# Shaping a helical minibinder against an AraC family regulator

The starting design is a 92-residue minibinder whose three helices all touch its target, an AraC family transcriptional regulator from Armatimonas, possibly represented by a single domain.

Target sequence: MEMRIQELPAFVVVGARYQGGMQSGEISQFWEQWGNAIADLPASEPGVSYGLTVGFDGSTMTIDYLAAAPVAADAPVPEGMVRWEVPAQTYAVFDCTLATLSETIMKVYDSWLPQSEYQRGYGPELERYDETFDTPEQPLTFWLPILTGA

Starting binder sequence: MSEFEKEVEELKKEFKELFDELLEFDDNEEVINIKMGFAMGYYYIDEAYKILKKKHPPTEEEKEKVLSGWKNLIKLAKEYVKKFKEEEKEKQ

Helix 2 supplies most of the interface. Its A39 and Y42 lie against the target helix bearing M106 and D110, while its M40 and Y44 reach the strand containing target T53. Helix 1 meets the same target helix through F15, K16, F19 and L23, and helix 3 hydrogen bonds to target loops at Q23 and S59.

All structures and outcomes here are computed predictions, plausible but unverified by experiment. Each trial makes one or two swaps in the running best and is compared with it.

## Helix 2 and its flanking contacts

Trial 1 changes D to N at position 27 and G to D at position 69, which raises predicted binding. Binder residue 27, in a loop, only grazes target A99 in either form. On helix 3, the glycine hardly reaches target G58, whereas D69 rests against it and hydrogen bonds to the backbone of target S59. Binder F38 also gains contact with target M22. The new hydrogen bond is a plausible cause, although neither swap is tested alone. Both are carried forward.

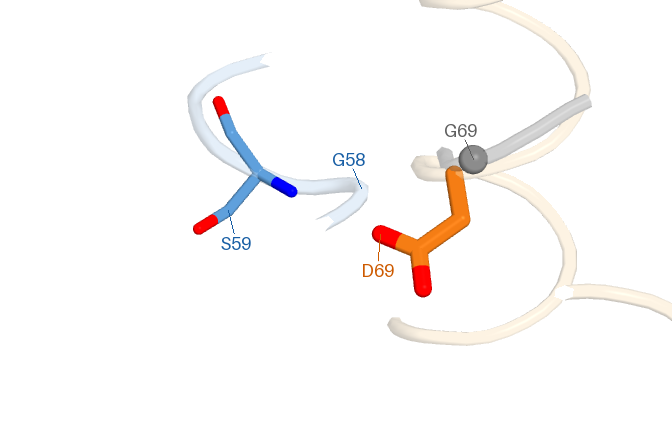
G to D at position 69 beside target G58 and S59, with the old side chain gray, the new one orange and target residues blue. The close-ups each come from a single predicted structure, whose polar contacts are dashed; the description keeps to bonds found in a majority of the models.

In trial 2, the mutant carries K to L at position 35 and Y to F at position 80; modelled binding is greatly diminished. Position 35, on helix 2, has only glancing contacts either way. On helix 3, F80 still leans on target Q23 but lacks the hydroxyl that bonded to its backbone. That loss may matter, though position 35 could share the cost. Neither swap is kept.

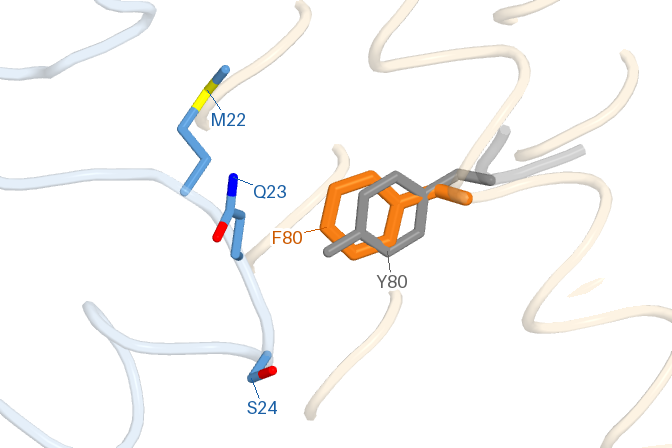
Y to F at position 80, with target M22, Q23 and S24.

In trial 3, A to L at position 39 is expected to lower affinity sharply. The alanine, midway along helix 2, fits against target S102, I105 and M106. Leucine instead meets M106, Y109 and D110 as the binder moves, and binder K16 loses its salt bridge to D110. The space probably suits only a small side chain, so alanine stays.

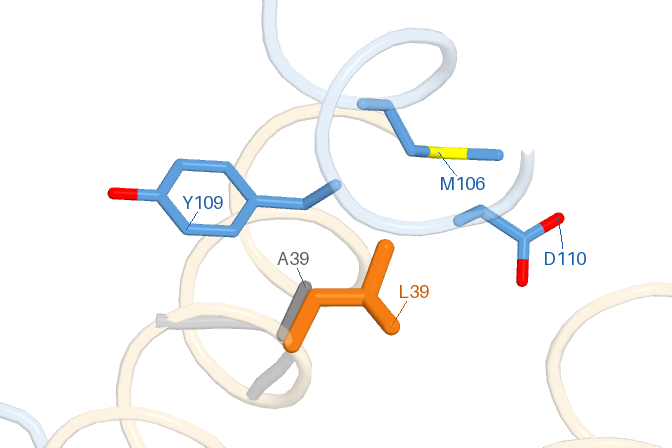
A to L at position 39 near target M106, Y109 and D110, with the old binder overlaid on the new pose.

For trial 4, F to W at position 38, the predicted effect on binding is strongly unfavorable. The phenylalanine on helix 2 rests on target M22, but tryptophan only brushes target M61. The binder repositions, and its I32, Y44 and I45 each lose a contact. The larger ring seems to fit poorly and is rejected.

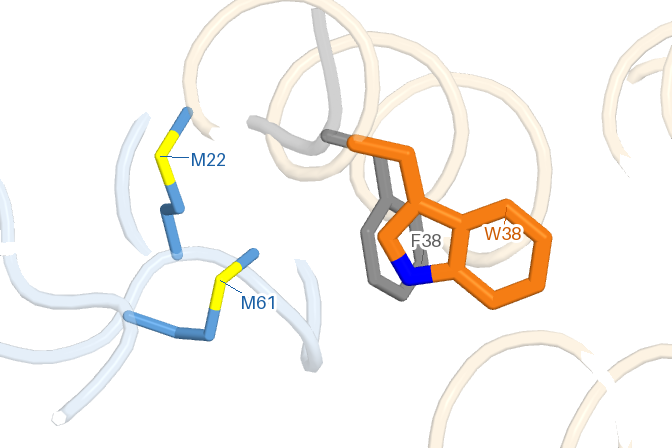
F to W at position 38, with target M22 and M61.

Trial 5 changes K to I at position 16 and L to G at position 76, which greatly lowers predicted binding. Isoleucine on helix 1 cannot form the lysine's salt bridge to target D110. Glycine on helix 3 gives up the leucine's hydrophobic contact with target M61 and may also loosen the helix. Either loss could be responsible, and both swaps are dropped.

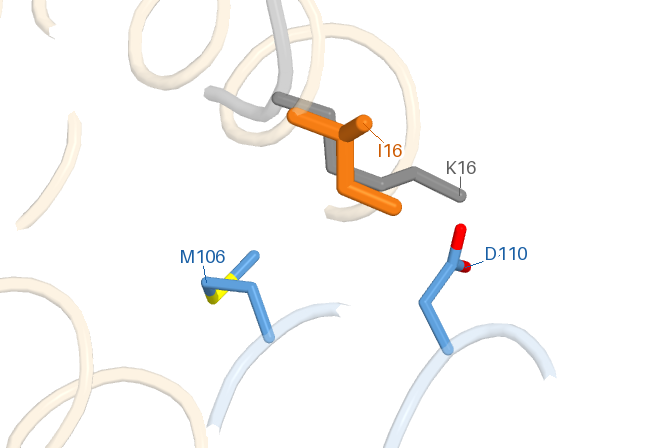
K to I at position 16, with target M106 and D110.

In trial 6, the mutant carries L to M at position 76; modelled binding is essentially preserved. Methionine keeps the contact with target M61 and also reaches target Q23. Either sizeable nonpolar side chain appears to serve here. With no clear gain, leucine remains.

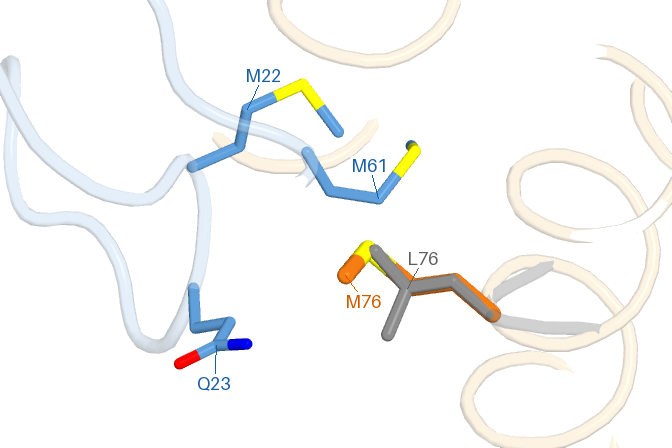
L to M at position 76, with target M22, Q23 and M61.

## Helix 1 and the later turns of helix 2

In trial 7, F to I at position 4 is expected to raise affinity. Neither side chain, near the start of helix 1, makes lasting contact with the target. Binder M36 gains contact with target I27, but it also does so in trial 6 without benefit, so the contacts do not explain the result. I4 joins the running best.

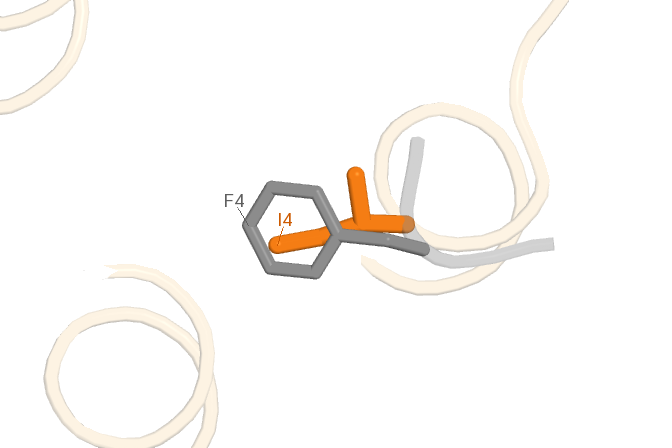
F to I at position 4, with no target residue close enough to draw.

For trial 8, Y to E at position 44, the predicted effect on binding is unfavorable. The tyrosine lies along target residues T53 to F56 and hydrogen bonds to the T53 backbone. Glutamate retains only the F56 contact. It covers less of the strand and brings negative charge near target E125, either of which could hurt. Tyrosine is retained.

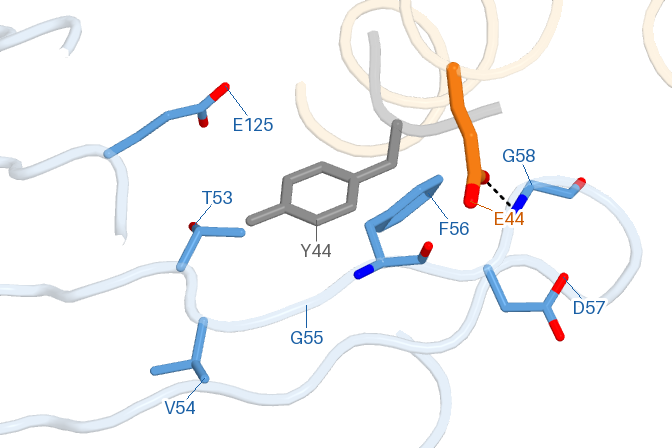
Y to E at position 44, with target T53 through G58 and E125.

Trial 9 changes L to P at position 23 and Y to M at position 42, which lowers predicted binding. L23 rests on target E103, while Y42 lies against target M106, Y109 and D110 and hydrogen bonds to D110. Neither replacement holds on to the target, and the binder settles differently. Proline may also disturb helix 1, so the cost cannot be assigned to one swap. Both are discarded.

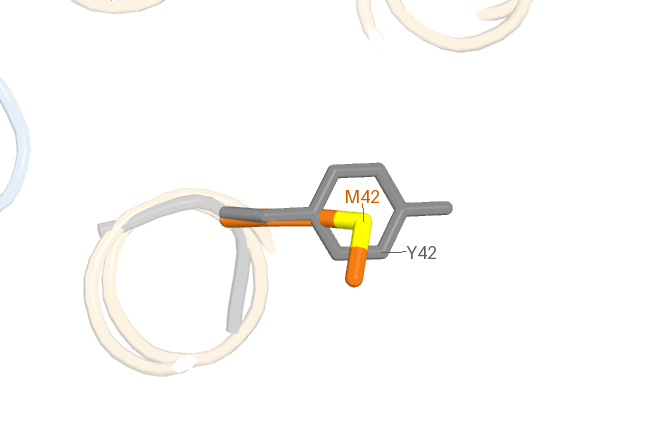
Y to M at position 42, with the old binder overlaid on the new pose and no target residue close enough to draw.

In trial 10, the mutant carries D to P at position 46 and D to N at position 69; modelled binding is greatly diminished. D46 hydrogen bonds to target Y109, a contact that proline abandons while probably straining helix 2. N69 touches target S59 but lacks the aspartate's bond to its backbone. Both losses are plausible causes, and both aspartates stay.

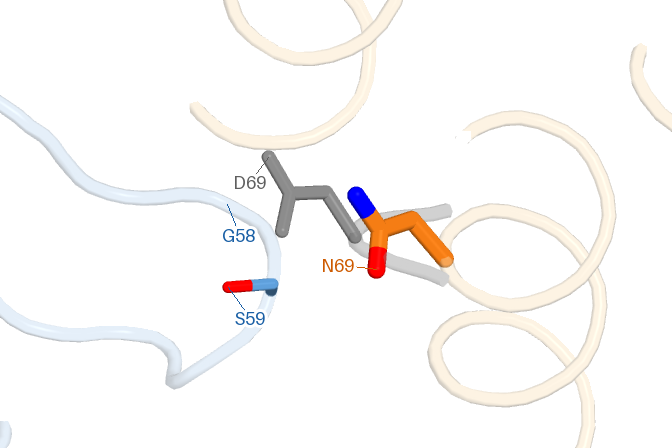
D to N at position 69, with target G58 and S59.

## The early turns of helix 2 and the loop beyond it

In trial 11, M to K at position 36 is expected to raise affinity. Methionine touches target I27 and L101. Lysine keeps the L101 contact, hydrogen bonds to target Y65 and forms a salt bridge with target E127. This site seems to suit a long hydrocarbon stem with a positive tip. Binder E29 also no longer sits close to the like-charged target E32, which may help. K36 is carried forward.

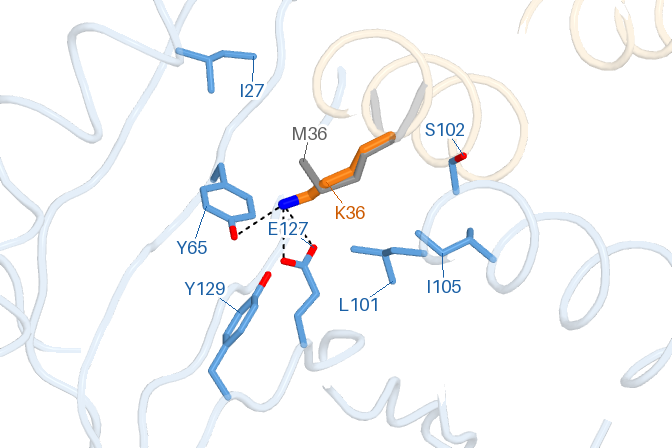
M to K at position 36, with target residues including I27, Y65, L101 and E127.

For trial 12, I to L at position 32, the predicted effect on binding is strongly unfavorable. Both isomers touch target L98 and A99, so the direct contacts do not explain it. Elsewhere, binder E29 again approaches target E32, and binder F38 loses target M22. The different branching may alter how helix 2 sits. Isoleucine stays.

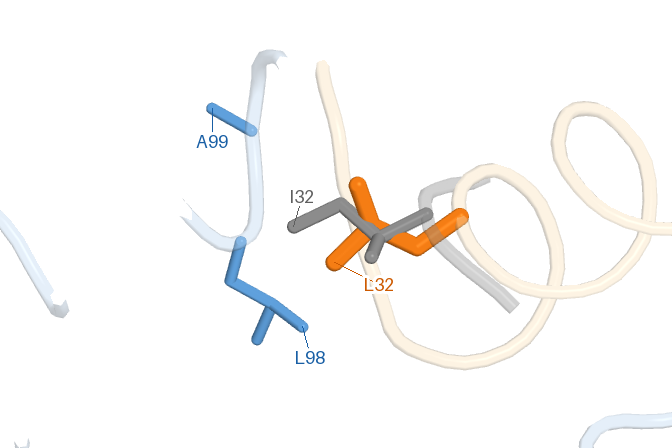
I to L at position 32, with target L98 and A99.

Trial 13 changes P to L at position 58, which keeps predicted binding about steady. This binder loop position has no persistent target contact with either residue, consistent with the lack of effect. The running best keeps proline.

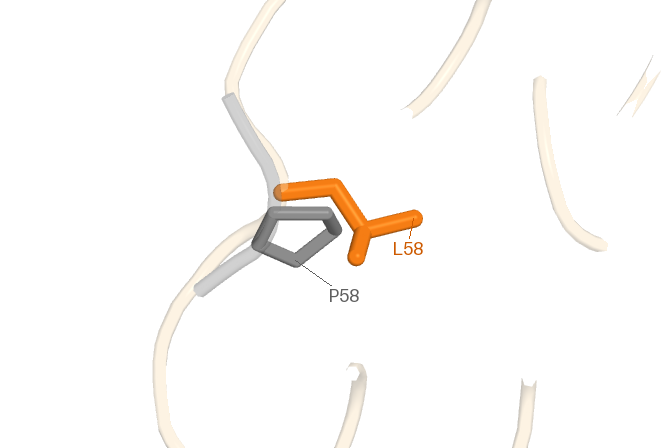
P to L at position 58, with no target residue close enough to draw.

## Contacts with the target's strands and neighboring helix

In trial 14, the mutant carries Y to M at position 43 and Y to H at position 44; modelled binding is enhanced. M43 stays against target Y109 and E125 but gives up the tyrosine's hydrogen bonds to target R120 and E125. H44 keeps a ring against target T53 and F56, trading the bond to the T53 backbone for one to E125. Binder M40 now reaches E125 too. The smaller pair may fit better around this glutamate, though their contributions cannot be separated. Both are adopted.

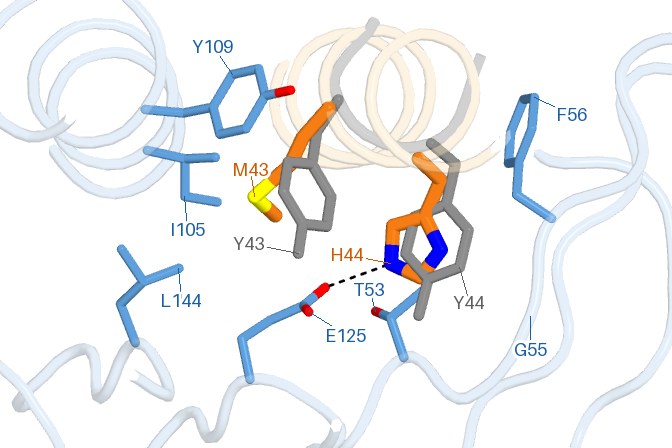
Y to M at position 43 and Y to H at position 44, with target residues including T53, F56, Y109 and E125.

In trial 15, F to M at position 15 together with F to S at position 19 is expected to lower affinity sharply. F15 only skims target M106, while F19 sits against target S102 and M106. Neither replacement maintains contact. Losing the F19 ring is the likelier cause, although both phenylalanines may also support the binder's fold. Both are retained.

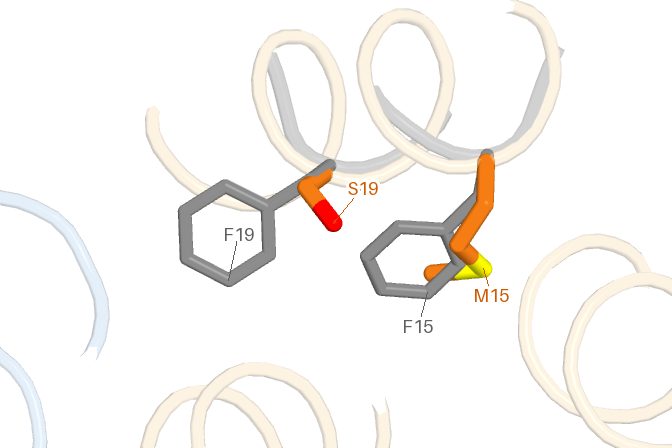
F to M at position 15 and F to S at position 19, with the old binder overlaid on the new pose and no target residue close enough to draw.

For trial 16, H to R at position 44 with E to K at position 47, the predicted effect on binding is strongly unfavorable. Both new residues form salt bridges with target E125, and K47 bonds to the backbone of target G121 and G123. However, the E47 hydrogen bond to target Y109 disappears, and binder K36 and M40 lose contacts with target E127 and I105, respectively. Crowding positive charges near target R120 may also outweigh the new bridges. The pair is rejected.

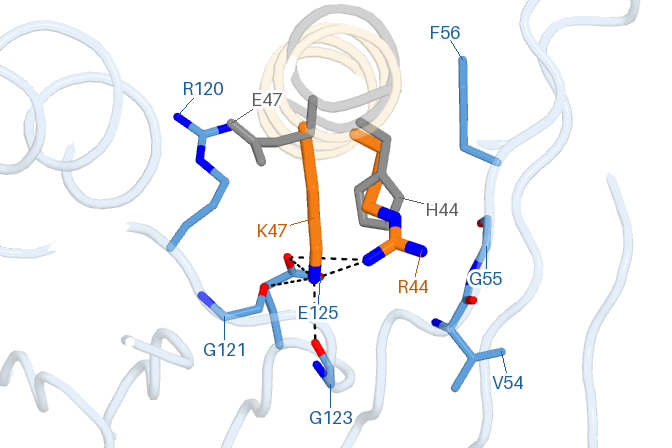
H to R at position 44 and E to K at position 47, with target residues including F56, R120, G121, G123 and E125.

Trial 17 again changes F to W at position 38, now in the current running best, which lowers predicted binding. Tryptophan fails to keep the phenylalanine's contact with target M22, and binder I34 and L76 lose M22 as well. As in trial 4, the larger ring appears to disrupt this hydrophobic patch. Phenylalanine stays.

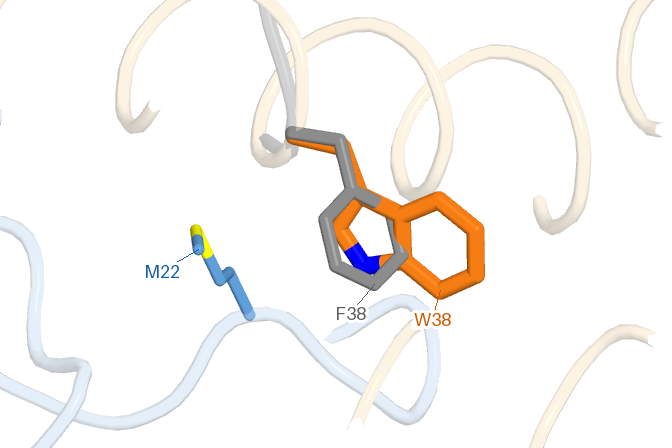
F to W at position 38, with target M22.

In trial 18, the mutant carries M to K at position 40; modelled binding is roughly preserved. Methionine lies against target T53, I105 and E125. Lysine keeps the first two, adding a hydrogen bond to T53 and a salt bridge to target E127. Binder K36 meanwhile loses its close fit against E127, suggesting that the lysines compete for one partner. M40 remains.

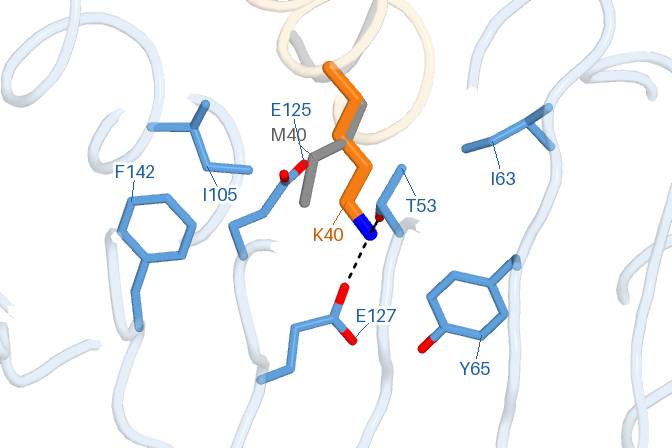
M to K at position 40, with target residues including T53, I105, E125 and E127.

## The interface as a whole

The best design overall comes from trial 14 and carries I4, N27, K36, M43, H44 and D69. It is predicted to bind far better than the starting design, and its interface is modelled with confidence.

Final binder sequence: MSEIEKEVEELKKEFKELFDELLEFDNNEEVINIKKGFAMGYMHIDEAYKILKKKHPPTEEEKEKVLSDWKNLIKLAKEYVKKFKEEEKEKQ

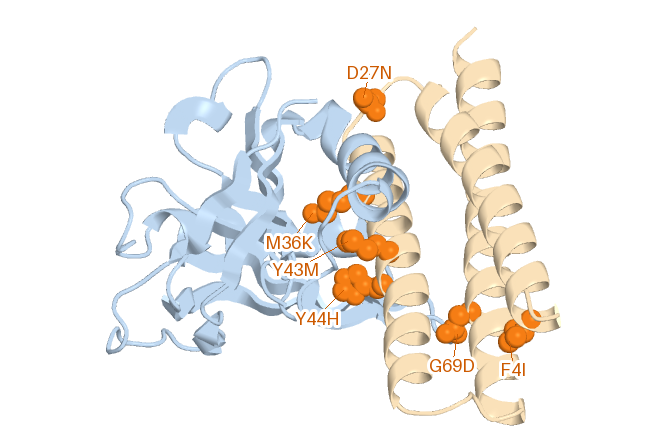
The final complex, with the target pale blue, the binder pale orange and side chains that differ from the start as orange spheres.

The predictions favor a closely fitted helix 2, with a small alanine at position 39 against target I105 and M106, isoleucine at 32 against target L98, and phenylalanine at 38 against target M22. Lysine at 36 suits target Y65 and E127, while a second lysine at 40 offers no clear gain. Position 44 seems to want a ring along target T53 and F56, and fares best as histidine paired with methionine at 43.

Evidence from paired swaps also favors keeping binder F19 against target M106, K16 and Y42 at target D110, D46 and E47 at target Y109, D69 at the target S59 backbone, and tyrosine at 80. Leucine or methionine at 76 covers target M61.

The predictions argue against extra bulk at 38 or 39, leucine at 32, glutamate at 44, and positive charges at both 44 and 47. Proline or glycine at helical contact positions also appears only in designs that fare worse. New salt bridges seem to help this target only when the surrounding fit survives.